# Reading a nanobody interface, edit by edit

Target, a Methanobrevibacter formylmethanofuran dehydrogenase subunit E family protein (possibly one domain of it): MISMEDYDEQLAKAKAFHGEICGGIAIGTKLAMYGMELMGMELNQRHKNLIVFLEIDRCMSDAVQAVTGCTMGKRSLKQMYYGKFAVTFYNMDNGEAIRVADADANKSDKKRETKEEMI

Starting nanobody: QVQLQESGGGLVQAGGSLTLSCAVSGLTSNRYEIGWFRQAPGKEREFVAAIIWDLGIAYYTDSVKGRFTISRDNAKNTVFLQMNSLKPEDTAVYYCAALSRDRPARRMIRGNADYWGQGTQVTVSS

Computed backbone of the complex, before any changes:
Amino acid sequence: MISMEDYDEQLAKAKAFHGEICGGIAIGTKLAMYGMELMGMELNQRHKNLIVFLEIDRCMSDAVQAVTGCTMGKRSLKQMYYGKFAVTFYNMDNGEAIRVADADANKSDKKRETKEEMI
Amino acid sequence: QVQLQESGGGLVQAGGSLTLSCAVSGLTSNRYEIGWFRQAPGKEREFVAAIIWDLGIAYYTDSVKGRFTISRDNAKNTVFLQMNSLKPEDTAVYYCAALSRDRPARRMIRGNADYWGQGTQVTVSS
């Protein structure tokens, strides 16, 4: 289960990687954390069987890298260029794939009210 | 008790679009996944998409390949499934389902649900 403390920790990692906090970093951190939970994968651990597919190359991609540890250099991060605010998590061991997206997004300009909504 | 009522099924041509609705009542909290399964003739029921209500997160089985979009109307406790670029293999009975998030090992992607709707038929003709 994701807690506010877990979210704050992962958001700090994403901020350190990206250099600032923006809407895409906040949303991307949430999507990455919950994608990991749906996959049954613990945060802050190396998962050699995890590949992530990013559909957009904006702030969200930095959050996903920071939270999951998947990177281009490890060949665990792939860019699909579909332009959607979504990430697909793929487990190489069992072939399970899950696509995760912001349920309320038509566009990135949808505002978050508080951190409580994210947990 | 939790009640789920689907609507919007029907017959549509291949390549067409259809929107399913699920009216949800009787929820005791906001800690639910609410989403859709489908069952084609002679096949096992399979997960399609869900919203994690309290988190505002949507997730999808890979087989719908971005053709389907799940959304919600928070004020009306209604969930929608927008189905675009429909194919004959999308023909199935579509079930709305709800799953409490209070038990940590249970997920809709694993086939779990606590409550089921009656189902609505979607038929895609070639």
């Amino acid at each position: 289960m994701i807690s506010m403390e877990d979210y704050d920790e992962q958001l700090a990692k994403a901020k350190a990687f990206h250099g600032e906090i923006c809407g895409g970093i906040a949303i991307g951190t949430k999507l990455a954390m919950y994608g990991m939970e749906l996959m049954g994968m613990e945060l802050n651990q190396r998962h050699k069987n995890l590949i992530v597919f990013l559909e957009i190359d904006r702030c969200m991609s930095d959050a996903v890298q920071a939270v999951t540890g998947c990177t281009m250099g490890k060949r665990s991060l792939k860019q699909m260029y579909y332009g959607k605010f979504a990430v697909t998590f793929y487990n190489m061991d069992n072939g399970e794939a899950i696509r995760v997206a912001d349920a309320d997004a038509n566009k990135s300009d949808k505002k978050r009210e508080t951190k409580e909504e994210m947990i | 008790q939790v009640q789920l009522q689907e609507s919007g099924g029907g017959l549509v041509q291949a390549g067409g679009s259809l929107t399913l609705s699920c009216a949800v009542s009787g929820l005791t909290s906001n800690r639910y996944e609410i989403g859709w399964f489908r069952q084609a003739p002679g096949k096992e029921r399979e997960f399609v998409a869900a919203i994690i209500w309290d988190l505002g997160i949507a997730y999808y089985t890979d087989s719908v390949k971005g053709r389907f979009t799940i959304s919600r109307d928070n004020a009306k406790n209604t969930v929608f499934l927008q189905m675009n670029s429909l194919k004959p293999e999308d023909t199935a009975v579509y079930y709305c389902a709800a799953l409490s998030r209070d038990r940590p090992a249970r997920r809709m992607i694993r086939g779990n649900a606590d409550y089921w709707g009656q189902g609505t038929q979607v038929t895609v003709s070639s």

The site includes a target helix bearing K30, L31, Y34, E37 and L38, and a strand running from E96 to D102 into a loop at A103 and D104. The binder's G56, A58 and Y60 pair backbone to backbone with target A103, A101 and R99, while CDR2 and CDR3 side chains meet the helix and strand.

Numbering is sequential along each chain, not by an antibody scheme. All structures and effects on binding here are computed predictions, not measurements. Each variant is made from the best design so far and compared with it.

## CDR2 and CDR3 along the strand and helix

Is binding impaired by A58T? Binder A58 pairs with the backbone of target A101 and rests against A103.

Result: Yes, it is predicted to be severely impaired, and no reliable bound pose emerges. A branched side chain may fit poorly where the backbones meet.

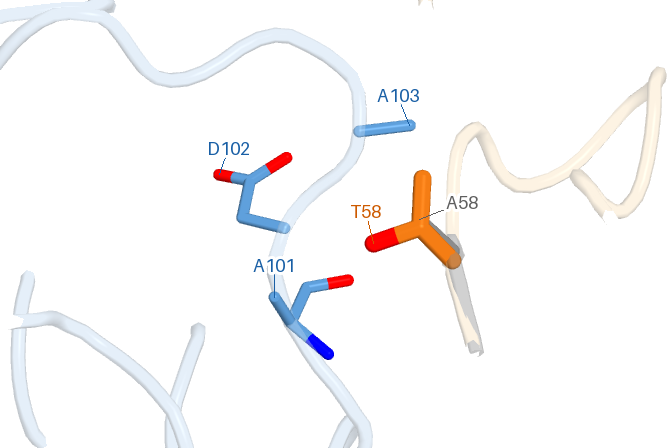
A58T is overlaid on the earlier pose near target A101, D102 and A103, with the old side chain gray, the new one orange and target residues blue. The close-ups each come from a single predicted structure, whose polar contacts are dashed; the text goes by what most predictions agree on, which may be fewer bonds.

Would A58Y + R101A + R107I make the binder better? Binder A58 contacts target A101 and A103, binder R101 has no steady partner, and binder R107 forms a salt bridge with target E37.

Result: Probably not; predicted binding is far worse, with no dependable pose. Tyrosine may crowd the paired backbones, but any of the edits could contribute.

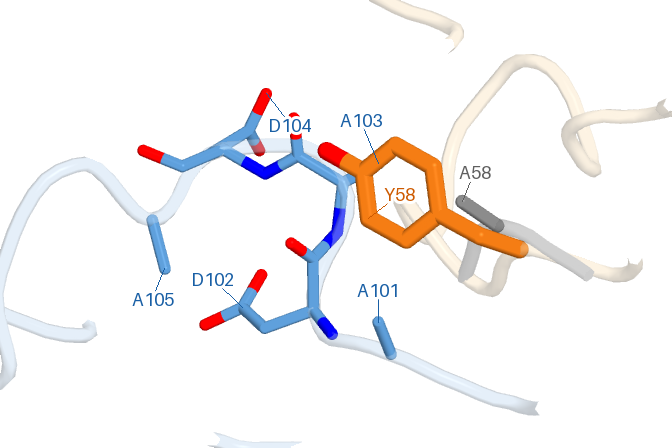
A58Y is overlaid on the earlier pose beside target A101 through A105.

Should D54S go into affinity maturation? Binder D54 only grazes target I119.

Result: No; it is predicted to undermine binding badly, leaving the binder's placement uncertain. So faint a contact does not explain the loss.

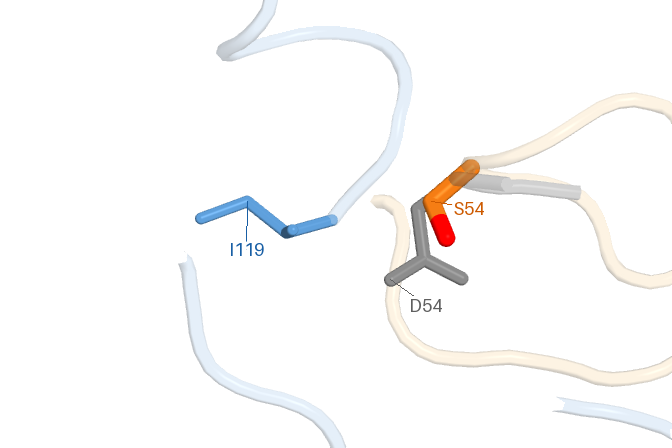
D54S is overlaid on the earlier pose near target I119.

How does R107N alter the interaction? Binder R107, in CDR3, pairs its charge with target E37.

Result: The predicted interaction is greatly enhanced, and R107N is carried forward. N107 settles against target L38, while binder A58 loses its contact with target A103. A compact polar residue may fit beside the helix better than a long arginine, even at the cost of a salt bridge.

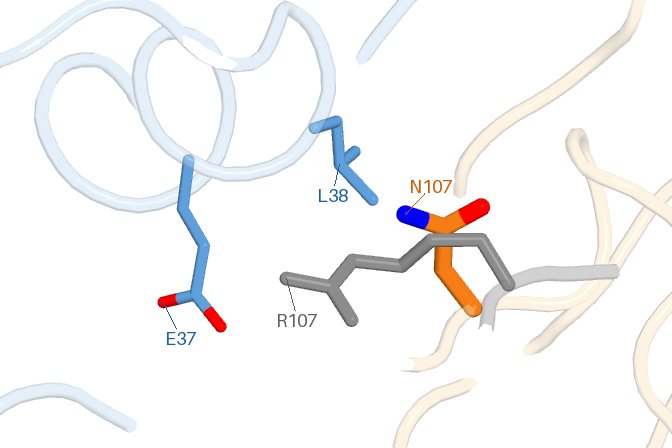
R107N is shown with target E37 and L38.

Is G56I worth making? Binder G56 shares a backbone hydrogen bond with target A103.

Result: Not for binding; little change is expected, so glycine stays. I56 keeps the bond and adds packing against target A103 and D104. However, binder L55 loses its hydrogen bond to target K30, and binder R72 its salt bridge to target D104, so gains and losses may cancel.

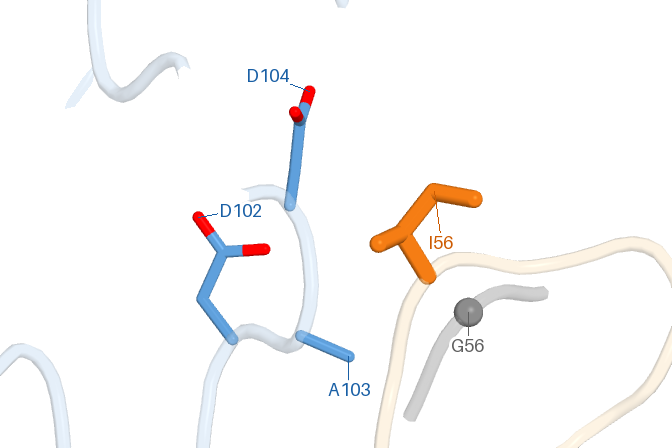
G56I is shown with target D102, A103 and D104.

Does G56I + D102V + I109M favour binding or disfavour it? Binder G56 bonds to target A103, binder D102 brushes target M1, and binder I109 lies against target I98.

Result: It is predicted to disfavour binding. I56 again meets target A103 and D104, V102 stays peripheral, and M109 reaches target L38, E96 and I98. Target Y34 gains contacts with binder E33 and Y59 but loses its hydrogen bond from binder R101. That loss, with those of the binder's R72 salt bridge and L55 contact with target I119, may outweigh the added packing.

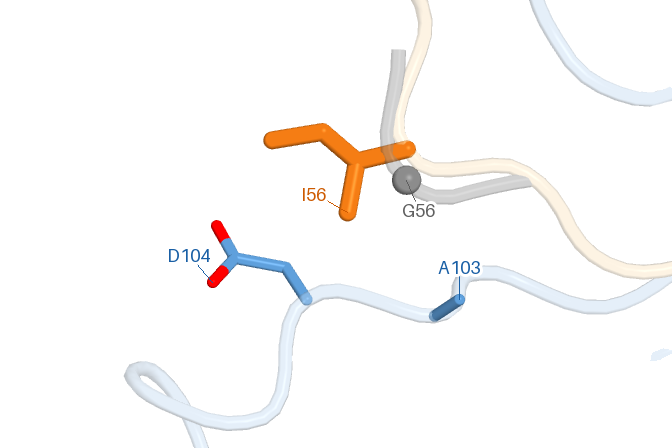
G56I is shown with target A103 and D104.

## The helix face and its rim

Is binding impaired by I52V + R101L + N107F? Binder I52 leans on target Y34, binder R101 hydrogen bonds to that tyrosine, and binder N107 touches target L38.

Result: Yes, heavily in the prediction, which finds no trustworthy pose. Removing the hydrogen bond, trimming I52 or restoring bulk at binder position 107 could each be responsible.

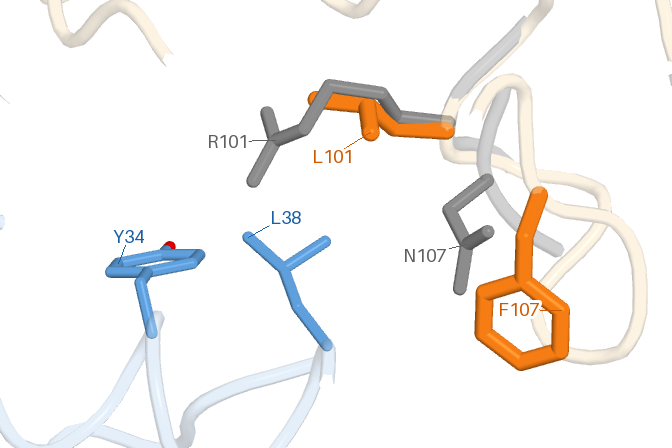
N107F and R101L are overlaid on the earlier pose near target Y34 and L38.

Would R31N + I57N + R110L make the binder better? Binder R31 skims target M1, binder I57 nestles among target K30, L31 and Y34, and binder R110 forms a salt bridge with target E96.

Result: Probably not; modelled binding looks far worse, and the pose is unresolved. Asparagine probably suits the nonpolar surroundings of I57 poorly, although this variant cannot separate the edits.

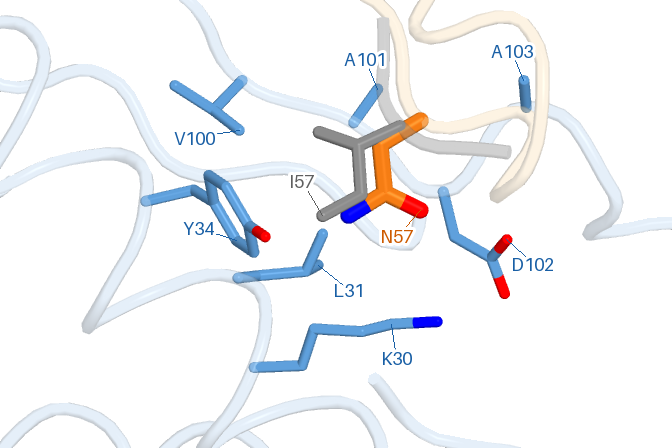
I57N is overlaid on the earlier pose among target K30, L31, Y34 and V100 through A103.

Should I57Q go into affinity maturation? Here only binder I57, against target K30, L31 and Y34, changes.

Result: No; it is expected to weaken binding sharply, and no convincing complex forms. A polar amide seems a poor substitute for hydrocarbon against leucine, an aromatic ring and a lysine stem, which also fits the variant containing I57N.

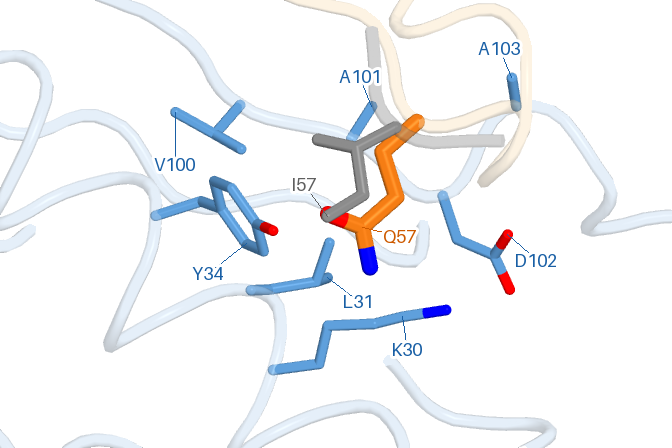
I57Q is overlaid on the earlier pose among target K30, L31, Y34 and V100 through A103.

How does R31Y alter the interaction? Binder R31, in CDR1, makes only glancing contact with target M1.

Result: The computed interaction is greatly diminished, with no reliable pose. The contacts offer no clear reason.

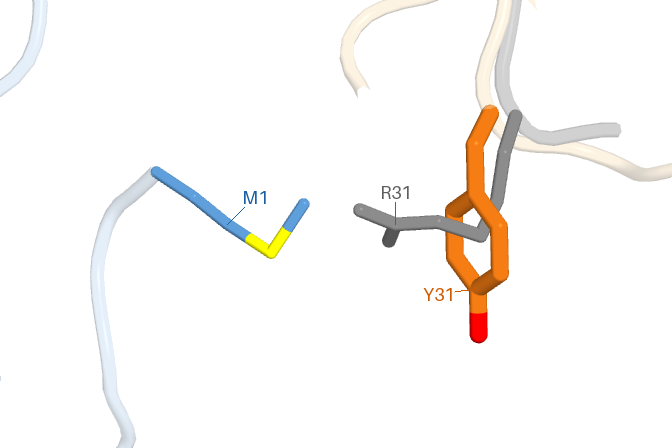
R31Y is overlaid on the earlier pose near target M1.

Is Y59W worth making? Binder Y59 spans helix and strand, touching target L38, I98 and V100.

Result: Probably not; binding is predicted to fall steeply. W59 keeps those partners, and binder R101 gains a salt bridge to target E37. Yet binder I51 leaves target A103, and binder L55 loses target K30 and I119. The larger ring may displace the rest of CDR2.

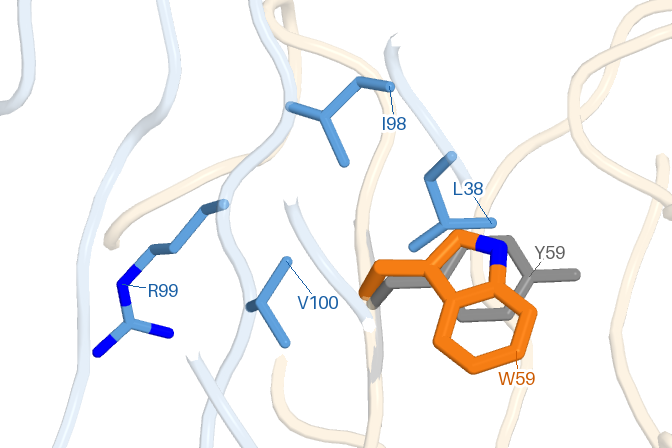
Y59W is shown with target L38, I98, R99 and V100.

## CDR3 and the neighbouring loops

Does N112K favour binding or disfavour it? Binder N112, in CDR3, has no lasting contact with the target.

Result: It favours binding in the prediction, and N112K joins R107N. K112 has no steady partner either, so direct contacts do not explain the gain. An effect on loop shape or overall charge is possible.

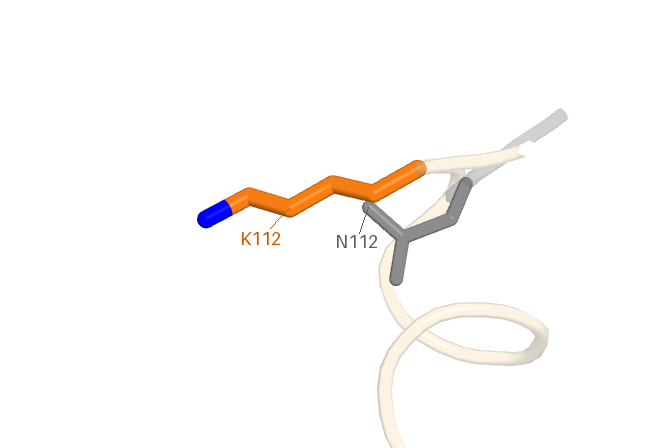
N112K is shown with no target residue near enough to draw.

Is binding impaired by E33I + P104K + A113P? Binder E33, in CDR1, hydrogen bonds to target Y34. In CDR3, P104 grazes target E37 and A113 has no steady contact.

Result: Not at all; predicted binding is enhanced, and all three edits are kept. I33 and P113 make no steady contact, and K104 only brushes target M1 and E37. Binder I109 gains target L38, while binder K65 and A105 lose packing against target R99 and E37, respectively. CDR3 may settle differently, but no single edit can be credited.

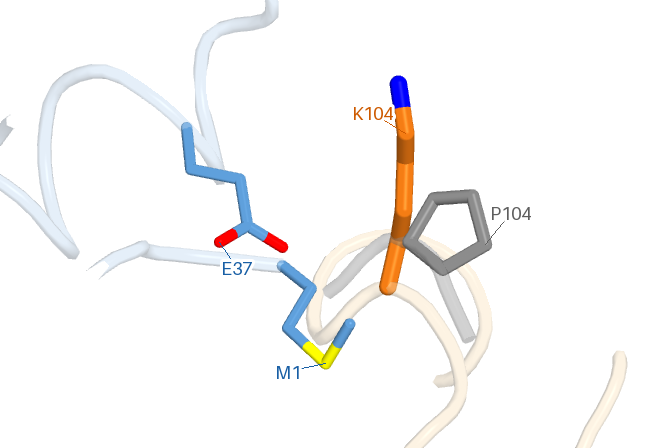
P104K is shown with target M1 and E37.

Would I52L + L55I + R106Y make the binder better? Binder I52 and L55 both rest on target Y34, and binder R106 lies against target L38.

Result: Probably not; predicted binding looks far worse. Each new residue keeps the same partner, and binder R110 regains a salt bridge to target E96, so the contacts do not explain the drop. Exact side-chain shape may matter.

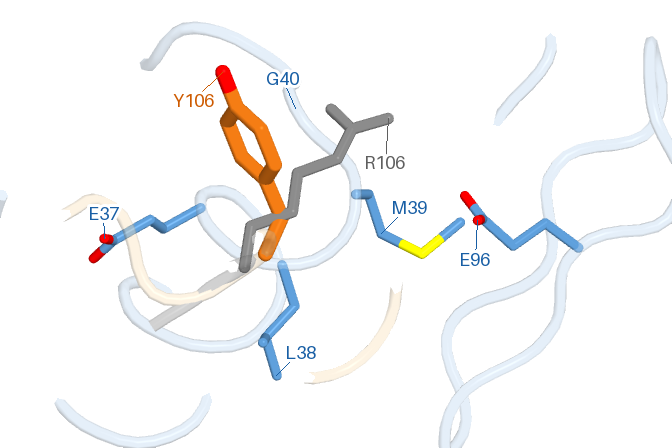
R106Y is shown with target E37 through G40 and E96.

Should L55G + G56D + R106Y go into affinity maturation? Binder L55 touches target Y34, binder G56 bonds to target A103, and binder R106 meets target L38.

Result: No; a large loss of binding is predicted. G55 loses contact, while D56 keeps the backbone bond but presses a negative charge against target D104. Y106 touches target L38 and G40. The binder's R110 salt bridge returns, but its I57, Y60 and R72 lose contacts with target K30, R99 and D104, respectively. Charge repulsion and lost packing are plausible causes.

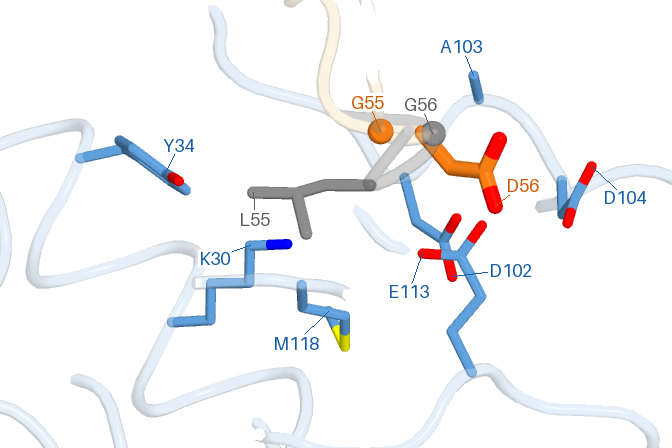
G56D and L55G are shown with target residues including K30, Y34, A103 and D104.

How does R101V + A105G + R106Y alter the interaction? Binder R101 hydrogen bonds to target Y34. Binder A105 touches that ring and bonds through its backbone to target E37, and binder R106 rests on target L38.

Result: The modelled interaction is greatly diminished, with no settled pose. Valine cannot make the side-chain hydrogen bond, and glycine may loosen the loop. R106Y recurs in three poor variants but is never tested alone.

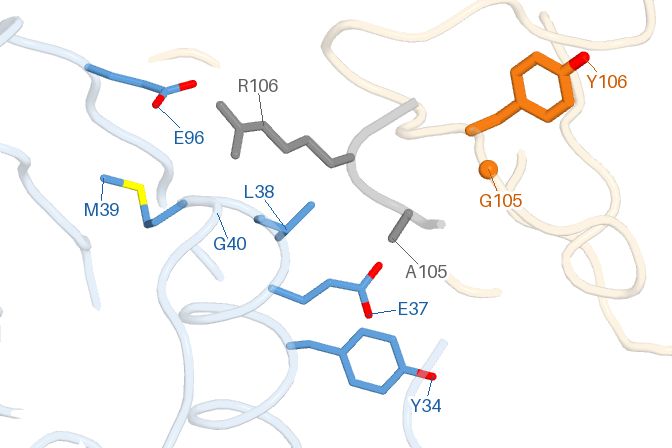
R106Y and A105G are overlaid on the earlier pose near target Y34, E37 through G40 and E96.

## Contacts along the target strand

Is D54N + D102N + I109P worth making? Neither binder aspartate now has a steady partner, while binder I109 touches target L38 and I98.

Result: Probably not; binding is predicted to fall sharply, and the pose is uncertain. Proline may bend CDR3 and sacrifice nonpolar packing, although the D54S result suggests that losing D54 could also matter.

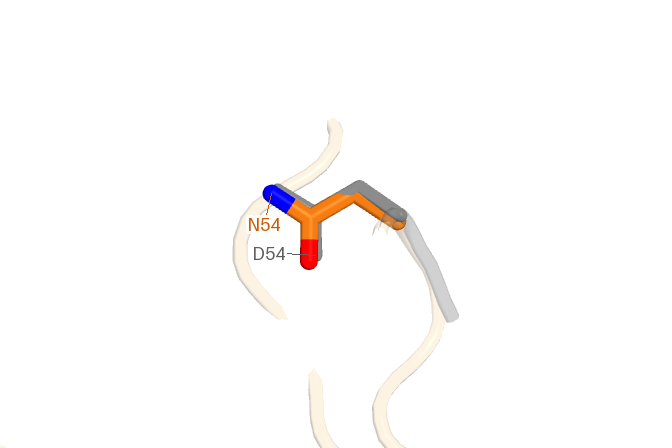
D54N is overlaid on the earlier pose, with no target residue near enough to draw.

Does A58T favour binding or disfavour it in the best design so far? Binder A58 still pairs with the backbone of target A101.

Result: It is predicted to disfavour binding, though this time a pose holds. T58 keeps the pairing and adds a hydrogen bond to the same backbone. Binder R106 gains contacts with target E37 and M39, and binder R72 no longer sits near the like charge of target K107, but binder Y60 loses its packing against target R99. As before, extra bulk may strain the strand pairing.

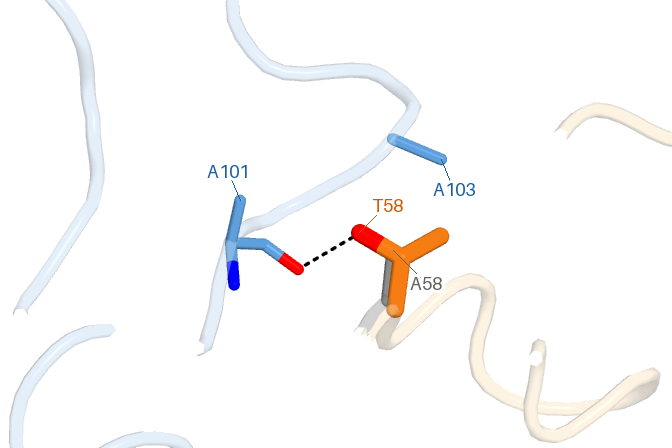
A58T is shown with target A101 and A103.

## The whole interface

The best design overall carries E33I + P104K + R107N + N112K + A113P. It is predicted to bind far better than the start, with a confidently modelled interface.

Final sequence: QVQLQESGGGLVQAGGSLTLSCAVSGLTSNRYIIGWFRQAPGKEREFVAAIIWDLGIAYYTDSVKGRFTISRDNAKNTVFLQMNSLKPEDTAVYYCAALSRDRKARNMIRGKPDYWGQGTQVTVSS

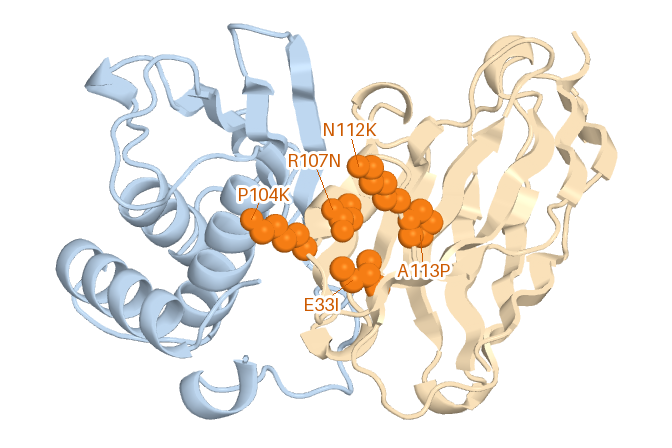
The final complex is shown with the target pale blue, the binder pale orange and side chains that differ from the start as orange spheres.

The predictions favour a binder whose G56, A58 and Y60 pair with the backbone of target A103, A101 and R99. Binder position 58 does best as a small alanine, while position 56 tolerates isoleucine without benefit. In the framework, D62 touches target A97 and R72 supplies a positive partner for target D104.

Nonpolar packing appears to carry the rest: binder I52 and L55 on target Y34, binder I57 among target K30, L31 and Y34, and binder Y59 and I109 across target L38 and I98. In CDR3, R101 and A105 add hydrogen bonds to the helix, and R106 lies along target L38. Asparagine is preferred at binder position 107 and lysine at 112, though neither holds a steady contact in the final complex.

The predictions argue against a polar residue at binder position 57, larger side chains at 58 or 59 and, less certainly, an acid facing target D104 or tyrosine at binder position 106. They also favour keeping binder R31 and D54, despite how little those residues touch. Added contacts alone are a poor guide to predicted binding at this site.